User: What is the target, and where does the antibody sit on it?

Model: It is Prp, a ribosomal processing cysteine protease from Vagococcus, possibly just one domain of it. The site covers a helix, the loop that follows, and parts of neighbouring strands. The structures and outcomes here all come from computation, and none is a laboratory measurement.

User: The binder is an antibody Fv with a heavy chain, HC, and a light chain, LC.

Target: MIIANFKEANNRYTFSITGHANFDDIGKDIVCAAVSVLTTAIVNEVNRFGVMHENNDESISFSFIAVQTSQSPTDCHLYRLYEMLKENLQEIERQYPENMKVVLE

Starting Fv: VH: QVQLVESGPEMRKPGESLKISCKTSGYSSTNYFIAWVRQLPGKGLQWMGIISLVSGNTRYHPSVQGHVTMSTDSSLTTAYLQWSSLKASDTGIYYCARPIQGLQLELGFDSWGQGTLVTVSS VL: DIQLTQSPDSLAVSLGERATINCKSSQSLLFSLFGKNQLAWYQHKSGQPPKLLFFWASTRESGVSDRFSGSGSGTDFTLTIDNLQAEDVALYYCQHGNNFQFNFGQGTKLEIK

Co-folded model of the target and the binder:
Amino acid sequence: MIIANFKEANNRYTFSITGHANFDDIGKDIVCAAVSVLTTAIVNEVNRFGVMHENNDESISFSFIAVQTSQSPTDCHLYRLYEMLKENLQEIERQYPENMKVVLE
Amino acid sequence: QVQLVESGPEMRKPGESLKISCKTSGYSSTNYFIAWVRQLPGKGLQWMGIISLVSGNTRYHPSVQGHVTMSTDSSLTTAYLQWSSLKASDTGIYYCARPIQGLQLELGFDSWGQGTLVTVSS
Amino acid sequence: DIQLTQSPDSLAVSLGERATINCKSSQSLLFSLFGKNQLAWYQHKSGQPPKLLFFWASTRESGVSDRFSGSGSGTDFTLTIDNLQAEDVALYYCQHGNNFQFNFGQGTKLEIK
């Protein structure tokens, strides 16, 4: 099961994801492929706004501070990327509830 | 195409300070990371660190942390590498490089500066 | 802290023959969530900046001869140069790219026998 965690406190937004979908074999696992492409695309964009992710061989995470009332384009973009990732991972969770879980803290 | 242009060769004595630069030129503004890689005499390539030109956030190799400082400016185009106190053992060639664009987390470097020779001797 | 060890340190191979360079990582470079090995190979000739040959262990960079191949997964990786040419004389390095750490192997010197 893939577990994604989204935490928001004091203008700090934290994403982490870990695990394996275990839907099918490597190369045929449509759940793992969907999560991988989405997560990679969002993390790459977050990196372009200067946020450096952390990862090991099974997990990836990023964290940033953004003030939603800020005039900063960077804060606005980072918040939108975080929300986009959450919404799309929740859609995958809805379609594949045995293989994907989204935790909101 | 995007070019990485490094500052020219430097000669210094031990204990002196130095700041060298790497300027990105061209239109690929979508990758804002610059890494520093050195080659000391008789040694192989050594990754020293990486910096975001957007935020100034850094990661250093442990062997150079505290000895060098990476920085940027508000132009989003230039990375700096500096020493507050050079050692003779810092003599070498210093390259800047950029990570590959695309679906990648921490892939290799596909664009390189021509290198800055730093010579530290009495 | 990931360390890469190349073998051999130095290699002499006759023209037209195969050169084989190995790289061993202290930890797995397979990012299992994405199924990608975070390893690159470089060629470095004196007086030039390094040239990227492969990323993701086996994906050839544009403009790299098909005589070169990269293989392996996890902790053990190989760069192979078939039909060795004089222009292939260089230092060769593997590199990992994980968690914004980009350590190189110690290098392998390739010469003509």

How do they meet?

Model: Numbering runs sequentially along each chain, and residues without an HC or LC label belong to the target. The HC loops meet the helix around Val43 to Phe49 and continue to Gly50, Met52 and His53. LC CDR3 follows the loop from Met52 to Asn55, while LC CDR1 reaches Asp57, Ser36, Thr39 and the strands. Each mutant is compared with the baseline, the best design so far.

User: Is LC phenylalanine 100 to leucine a predicted gain, loss or neutral change for binding?

Model: A predicted loss. Leucine still lies against Met52 and His53, as the ring does, though HC Val54 loses touch with Gly50. The contacts explain little, but a flat aromatic face may cover those side chains better than a branched one.

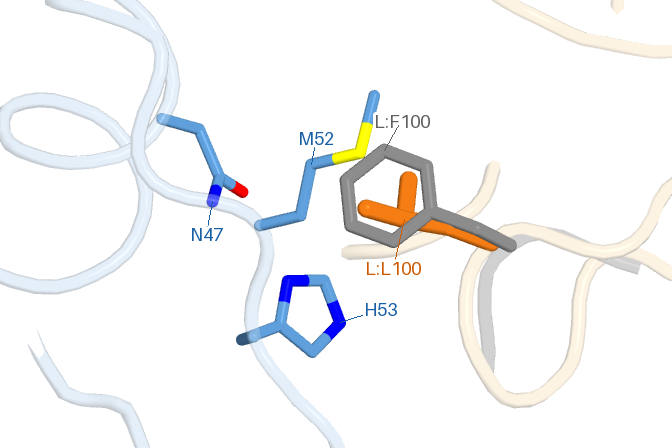
LC phenylalanine 100 to leucine near Asn47, Met52 and His53, with the old side chain gray, the new one orange and target residues blue. Here and below, any dashes link polar atoms that lie close in one sampled model; the text follows the consensus of the predictions, so the two can differ.

User: Where does LC asparagine 99 to tyrosine land relative to the baseline?

Model: Below it, in the prediction. LC Asn99 hydrogen bonds with Asn55. Tyrosine keeps that bonding, adds bonds to Asn56 and lies along Glu54 to Asn56. However, HC Val54 leaves Gly50 and HC Asn57 leaves Met52, so accommodating the ring may cost contact elsewhere.

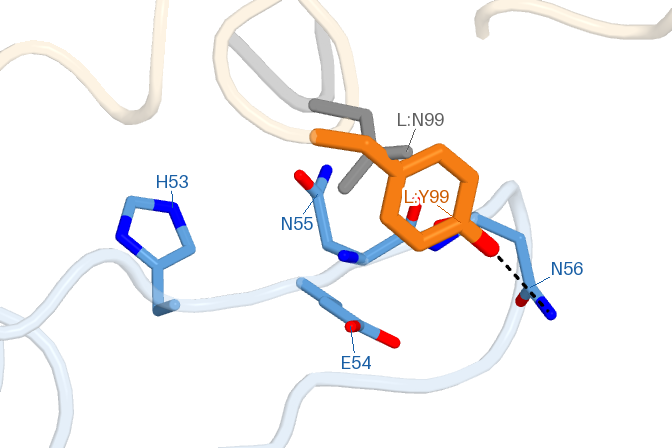
LC asparagine 99 to tyrosine beside His53, Glu54, Asn55 and Asn56.

User: Would LC asparagine 98 to glutamine tighten or loosen the grip?

Model: Tighten it, by prediction, and this mutant becomes the baseline. The longer amide gives up a hydrogen bond to Asn55 and rests against Asn55 and Asn56. LC Gln38 now bonds to Asn55, HC Arg59 bonds to the His53 backbone, and LC Ser28 meets Asp57. HC Val54 and HC Asn57 again lose their contacts with Gly50 and Met52, but the extra length seems to seat the target loop better overall.

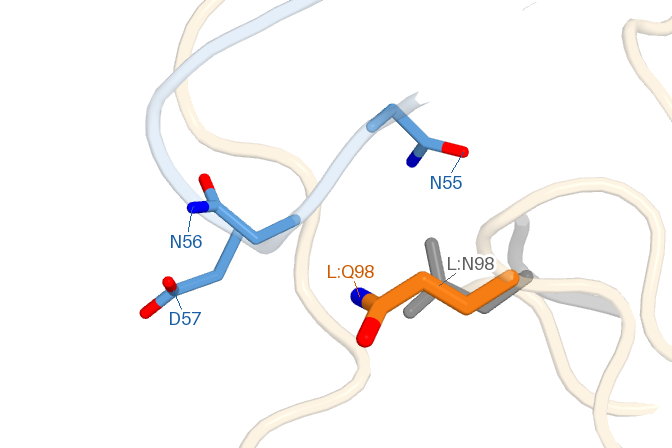
LC asparagine 98 to glutamine beside Asn55, Asn56 and Asp57.

User: With LC Gln98 in place, how would you label LC asparagine 99 to tyrosine?

Model: As a computed loss. The asparagine touches Glu54 and bonds with Asn55, whereas tyrosine keeps a backbone link to Asn55 and leans on Asn56. HC Arg59 trades its His53 bond for a salt bridge with Glu54, LC Gln98 leaves Asn55, and LC Phe100 leaves Asn47. The bulkier residue appears to unsettle its neighbours.

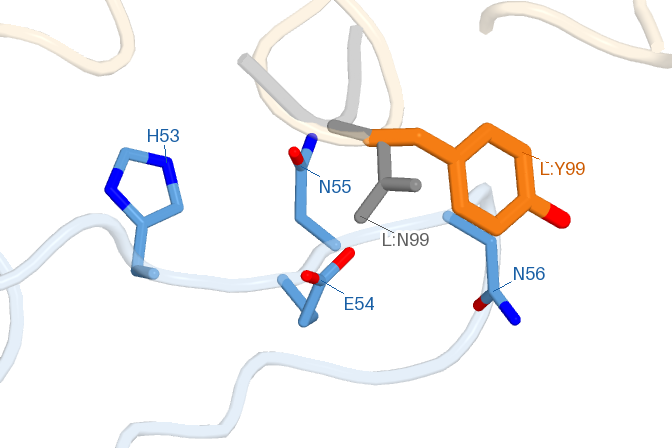
LC asparagine 99 to tyrosine with His53 through Asn56.

User: Where does LC phenylalanine 100 to tyrosine fall?

Model: It is predicted to fall below the baseline. The ring stays against Met52 and His53 and gains hydrogen bonds to His53, but loses Asn47. Some contacts form elsewhere, while the bonds from HC Arg59 to His53 and HC Asn57 to Gly50 disappear. Satisfying the new hydroxyl may pull the interface out of its preferred arrangement.

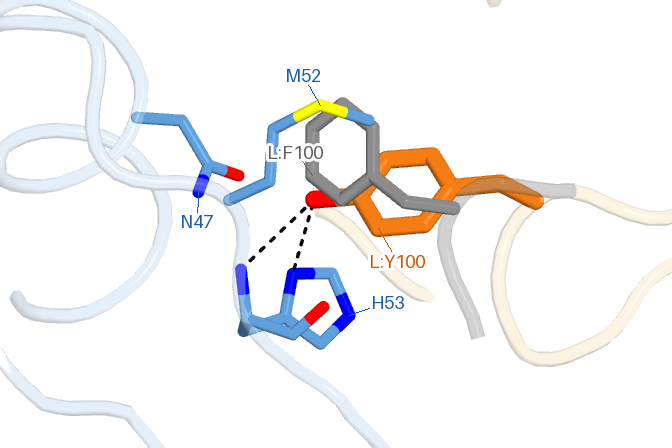
LC phenylalanine 100 to tyrosine beside Asn47, Met52 and His53.

User: Does HC leucine 105 to glutamine tighten or loosen the hold?

Model: Probably neither, as modelled. Leucine sits against Val43 and His53, while the polar glutamine only grazes Asn44, and LC Phe34 loses Thr39. Those hydrophobic contacts apparently contribute little. The baseline keeps leucine.

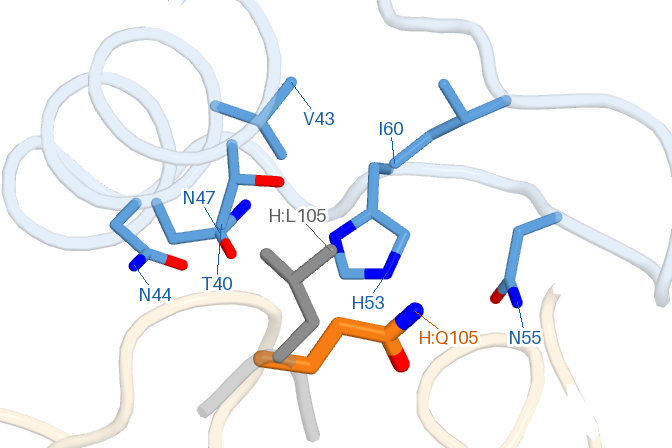
HC leucine 105 to glutamine near Thr40, Val43, Asn44, Asn47 and His53.

User: Gain, loss or neutral for LC phenylalanine 100 to leucine on this baseline?

Model: A large predicted loss. Phenylalanine now spans Asn47, Met52 and His53, and leucine reaches only the latter pair. HC Asn57 regains Met52, but the contacts from HC Arg59 to His53, LC Ser28 to Asp57 and LC Gln98 to Asn55 all go. The ring plausibly supports the arrangement that comes with LC Gln98.

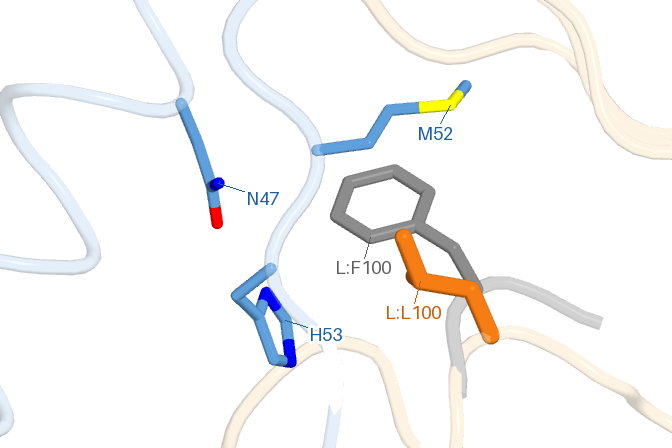
LC phenylalanine 100 to leucine with Asn47, Met52 and His53.

User: How does HC leucine 103 to tyrosine compare with the baseline?

Model: On par, in the prediction. Leucine only brushes Thr40 and Asn44, and tyrosine finds no lasting partner. A larger ring seems to offer little at such a loosely engaged position, and it is not kept.

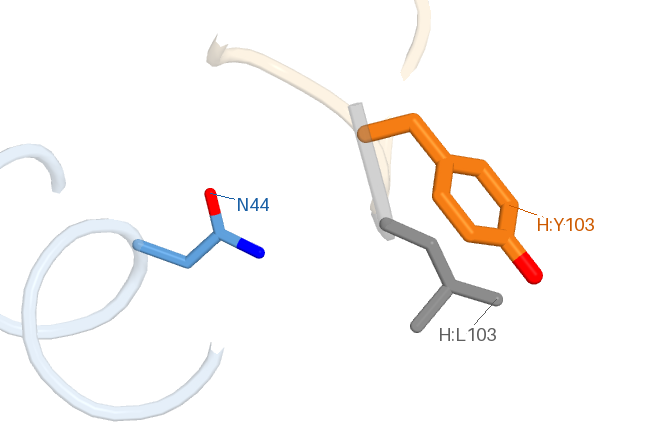
HC leucine 103 to tyrosine near Asn44.

User: What would LC leucine 33 to arginine do to the grip?

Model: It is expected to loosen it. Leucine touches Ile17 and bonds through its backbone to Ser36. Arginine exchanges both for a bond to the Gly19 backbone. HC Arg59 also loses His53, LC Ser28 loses Asp57, and LC Phe31 loses Ser59. A long, charged side chain probably suits the nonpolar surface of Ile17 poorly.

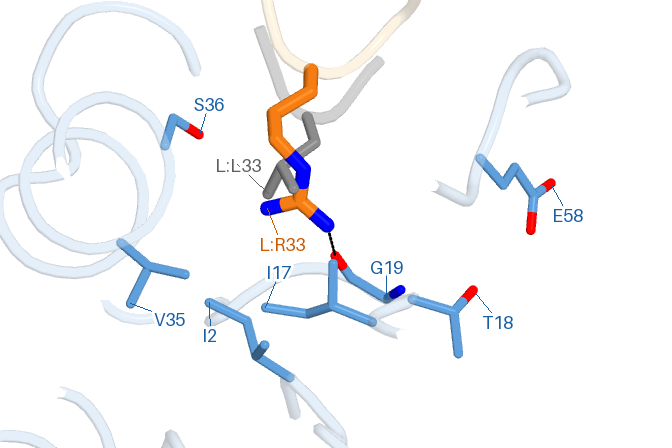
LC leucine 33 to arginine near Ile17, Thr18, Gly19 and Ser36.

User: How would you classify HC asparagine 57 to proline?

Model: As a large computed loss. Asparagine hydrogen bonds to the Gly50 backbone, while proline makes no persistent contact. HC Ser55 loses its own Gly50 bond, HC Val54 leaves Phe49, and HC Arg59 loses its His53 bond. New contacts with Arg48 and Val37 do not compensate. Proline cannot donate a hydrogen bond and restricts the backbone, so it may distort HC CDR2.

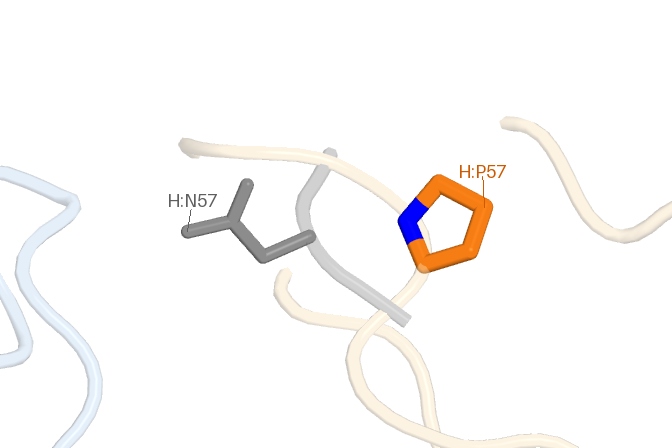
HC asparagine 57 to proline, with the old binder laid onto the new pose and no target residue near enough to draw.

User: Where does LC phenylalanine 34 to threonine land?

Model: Above the baseline, by prediction, so it is carried forward with LC Gln98. The ring presses against Ser36, Thr39 and Thr40, whereas threonine only skims Ser36 and Thr40. Next door, LC Leu33 now settles against Ser36 and Thr39. Removing bulk seems to let that leucine fit the helix more closely.

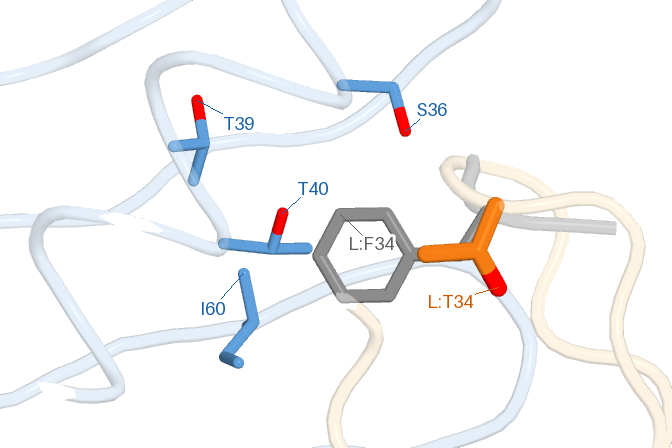
LC phenylalanine 34 to threonine near Ser36, Thr39, Thr40 and Ile60.

User: With LC Thr34 included, would LC asparagine 99 to tyrosine tighten or loosen the grip?

Model: Loosen it greatly, as modelled. Tyrosine keeps backbone bonding to Asn55 but trades Glu54 for Asn56. LC Gln38 and LC Gln98 both lose Asn55, HC Ser55 loses some contact with Gly50, and a salt bridge from HC Arg59 to Glu54 does not make up for it. The repeated losses suggest that the compact amide fits this loop better.

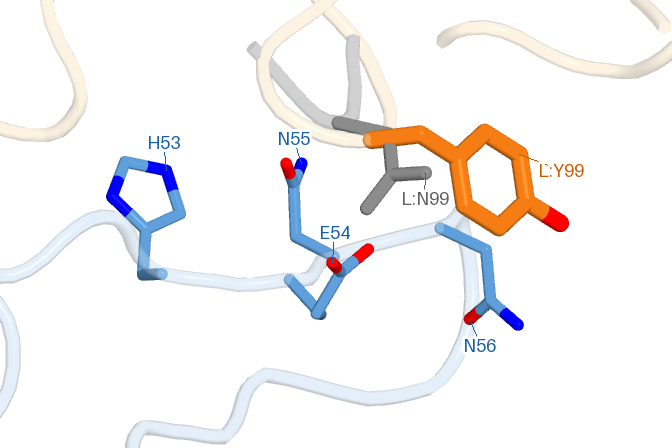
LC asparagine 99 to tyrosine alongside His53, Glu54, Asn55 and Asn56.

User: Is HC serine 52 to asparagine a gain, a loss or neutral?

Model: A predicted loss. Serine makes only faint contact with Gly50 and Met52. Asparagine rests on Gly50 and bonds to the Asn47 backbone, but the bonds from HC Arg59 to His53, LC Leu33 to Ser36 and LC Gln38 to Asn55 vanish. The larger side chain may shift the whole Fv a little.

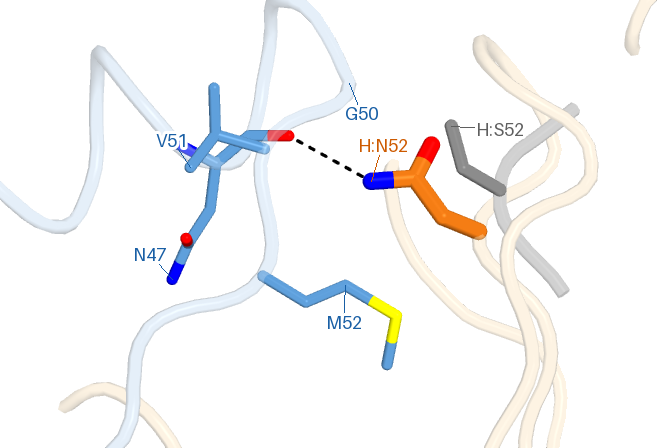
HC serine 52 to asparagine beside Asn47, Gly50, Val51 and Met52.

User: Where does LC serine 32 to tyrosine stand against the baseline?

Model: About level in the prediction, so serine stays. Serine hydrogen bonds with the Asp57 backbone. Tyrosine spreads across Ile17 to Gly19 and Asp57 to Ile60, bonding to the backbones of Thr18, Gly19 and Asn56. Meanwhile LC Phe31 moves from Asp57 and Ser59 to His53 and Asn55. The wider footprint seems merely to exchange one workable fit for another.

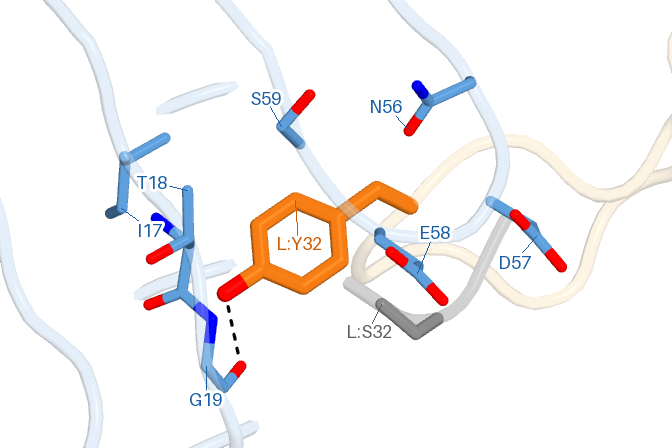
LC serine 32 to tyrosine near Ile17 to Gly19 and Asn56 to Ser59.

User: Would HC glutamine 104 to glycine strengthen or weaken the hold?

Model: Likely neither, according to the prediction. Both residues only graze Thr40 and Asn44, although the mutant loses the backbone bond from HC Gly102 to Asn44. The side chain appears dispensable, but removing it brings no advantage and the baseline is unchanged.

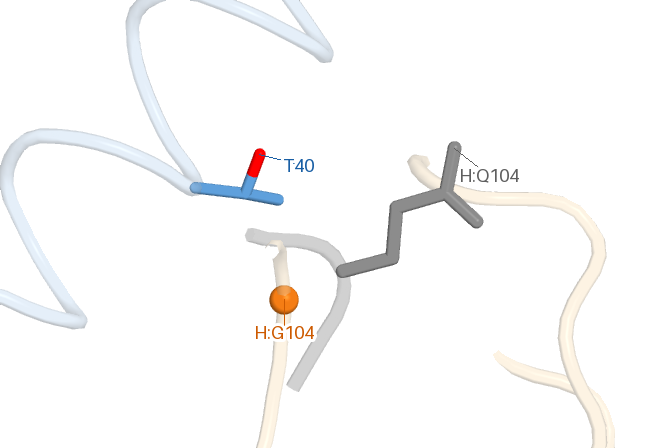
HC glutamine 104 to glycine near Thr40.

User: What label does LC phenylalanine 100 to tyrosine get on the present baseline?

Model: A large predicted loss. Tyrosine stays against Met52 and His53, replaces the ring's snug contact with Asn47 by a hydrogen bond, and bonds to His53 too. Despite HC gains at Arg48 and Met52, the bonds from HC Arg59 to His53 and LC Leu33 to Ser36 break, and LC Ser28 leaves Asp57. With leucine also losing, this spot appears to prefer an aromatic ring without a polar tip.

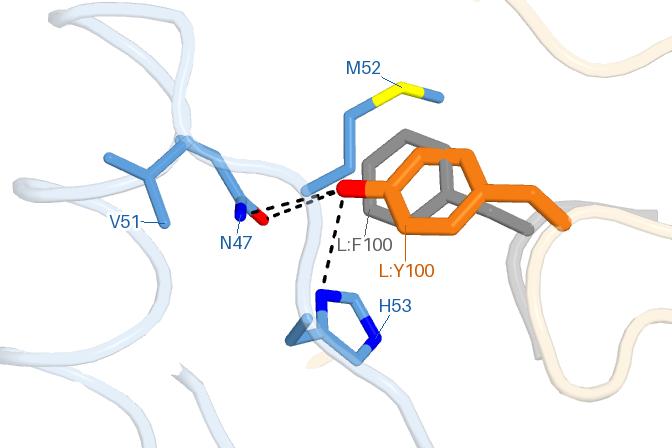
LC phenylalanine 100 to tyrosine among Asn47, Val51, Met52 and His53.

User: Does HC leucine 103 to isoleucine land above or below the baseline?

Model: It is computed to be on par. In this baseline the leucine's backbone bonds to Thr40, while isoleucine only brushes Thr40, Ala41 and Asn44. As with tyrosine, side-chain shape seems to matter little here, and leucine remains.

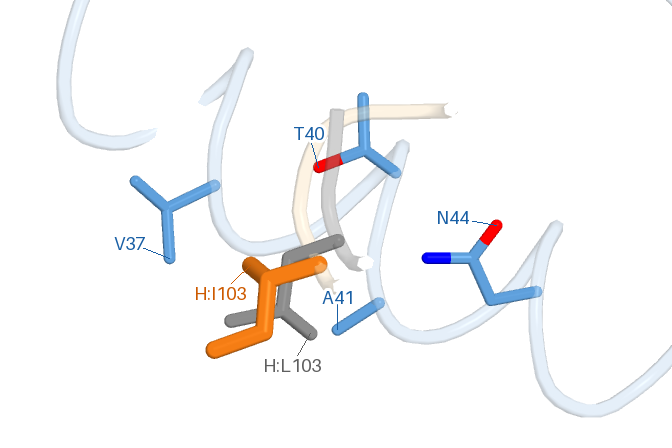
HC leucine 103 to isoleucine near Val37, Thr40, Ala41 and Asn44.

User: Would LC serine 28 to arginine tighten or loosen the grip?

Model: Neither is expected, so it is not adopted. Serine touches Asp57, and arginine keeps that contact while adding a salt bridge. The charges match, but the cost of shedding water and ordering a flexible side chain may cancel the benefit.

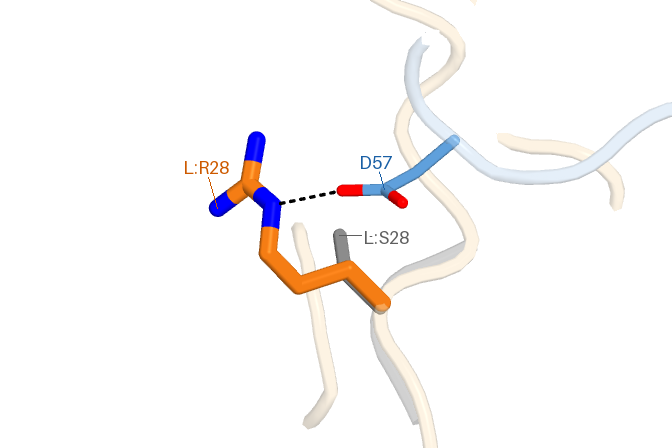
LC serine 28 to arginine beside Asp57.

User: Which design comes out best overall?

Model: The one with two LC replacements, asparagine 98 to glutamine and phenylalanine 34 to threonine. It is predicted to bind far better than the starting Fv, and its interface is modelled with confidence.

Final Fv: VH: QVQLVESGPEMRKPGESLKISCKTSGYSSTNYFIAWVRQLPGKGLQWMGIISLVSGNTRYHPSVQGHVTMSTDSSLTTAYLQWSSLKASDTGIYYCARPIQGLQLELGFDSWGQGTLVTVSS VL: DIQLTQSPDSLAVSLGERATINCKSSQSLLFSLTGKNQLAWYQHKSGQPPKLLFFWASTRESGVSDRFSGSGSGTDFTLTIDNLQAEDVALYYCQHGQNFQFNFGQGTKLEIK

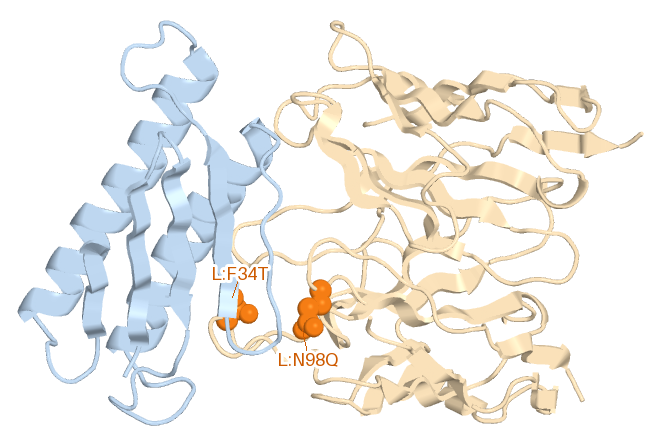
The final complex, with the target pale blue, the binder pale orange and side chains that differ from the start as orange spheres.

User: What does this target want from a binder?

Model: The predictions favor a close fit along the loop from Gly50 to Asp57. That means phenylalanine at LC 100 against Asn47, Met52 and His53, a compact asparagine at LC 99 bonding with Asn55, and the longer glutamine at LC 98 against Asn55 and Asn56. On the HC side, they favor a small serine at HC 52 and an asparagine at HC 57 that bonds to the Gly50 backbone. The bond from HC Arg59 to the His53 backbone disappears in many losing mutants, so it looks worth preserving, though no replacement tests it directly.

At the helix, they favor a hydrophobic leucine at LC 33 with a small threonine beside it at LC 34, leaving room to meet Ser36 and Thr39. HC 103 to 105, LC 28 and LC 32 tolerate the replacements tried without a predicted gain.

The predictions argue against leucine or tyrosine at LC 100, tyrosine at LC 99, arginine at LC 33, asparagine at HC 52 and proline at HC 57. They also give little reason to chase an extra hydrogen bond or salt bridge, especially one that displaces existing contacts along the loop.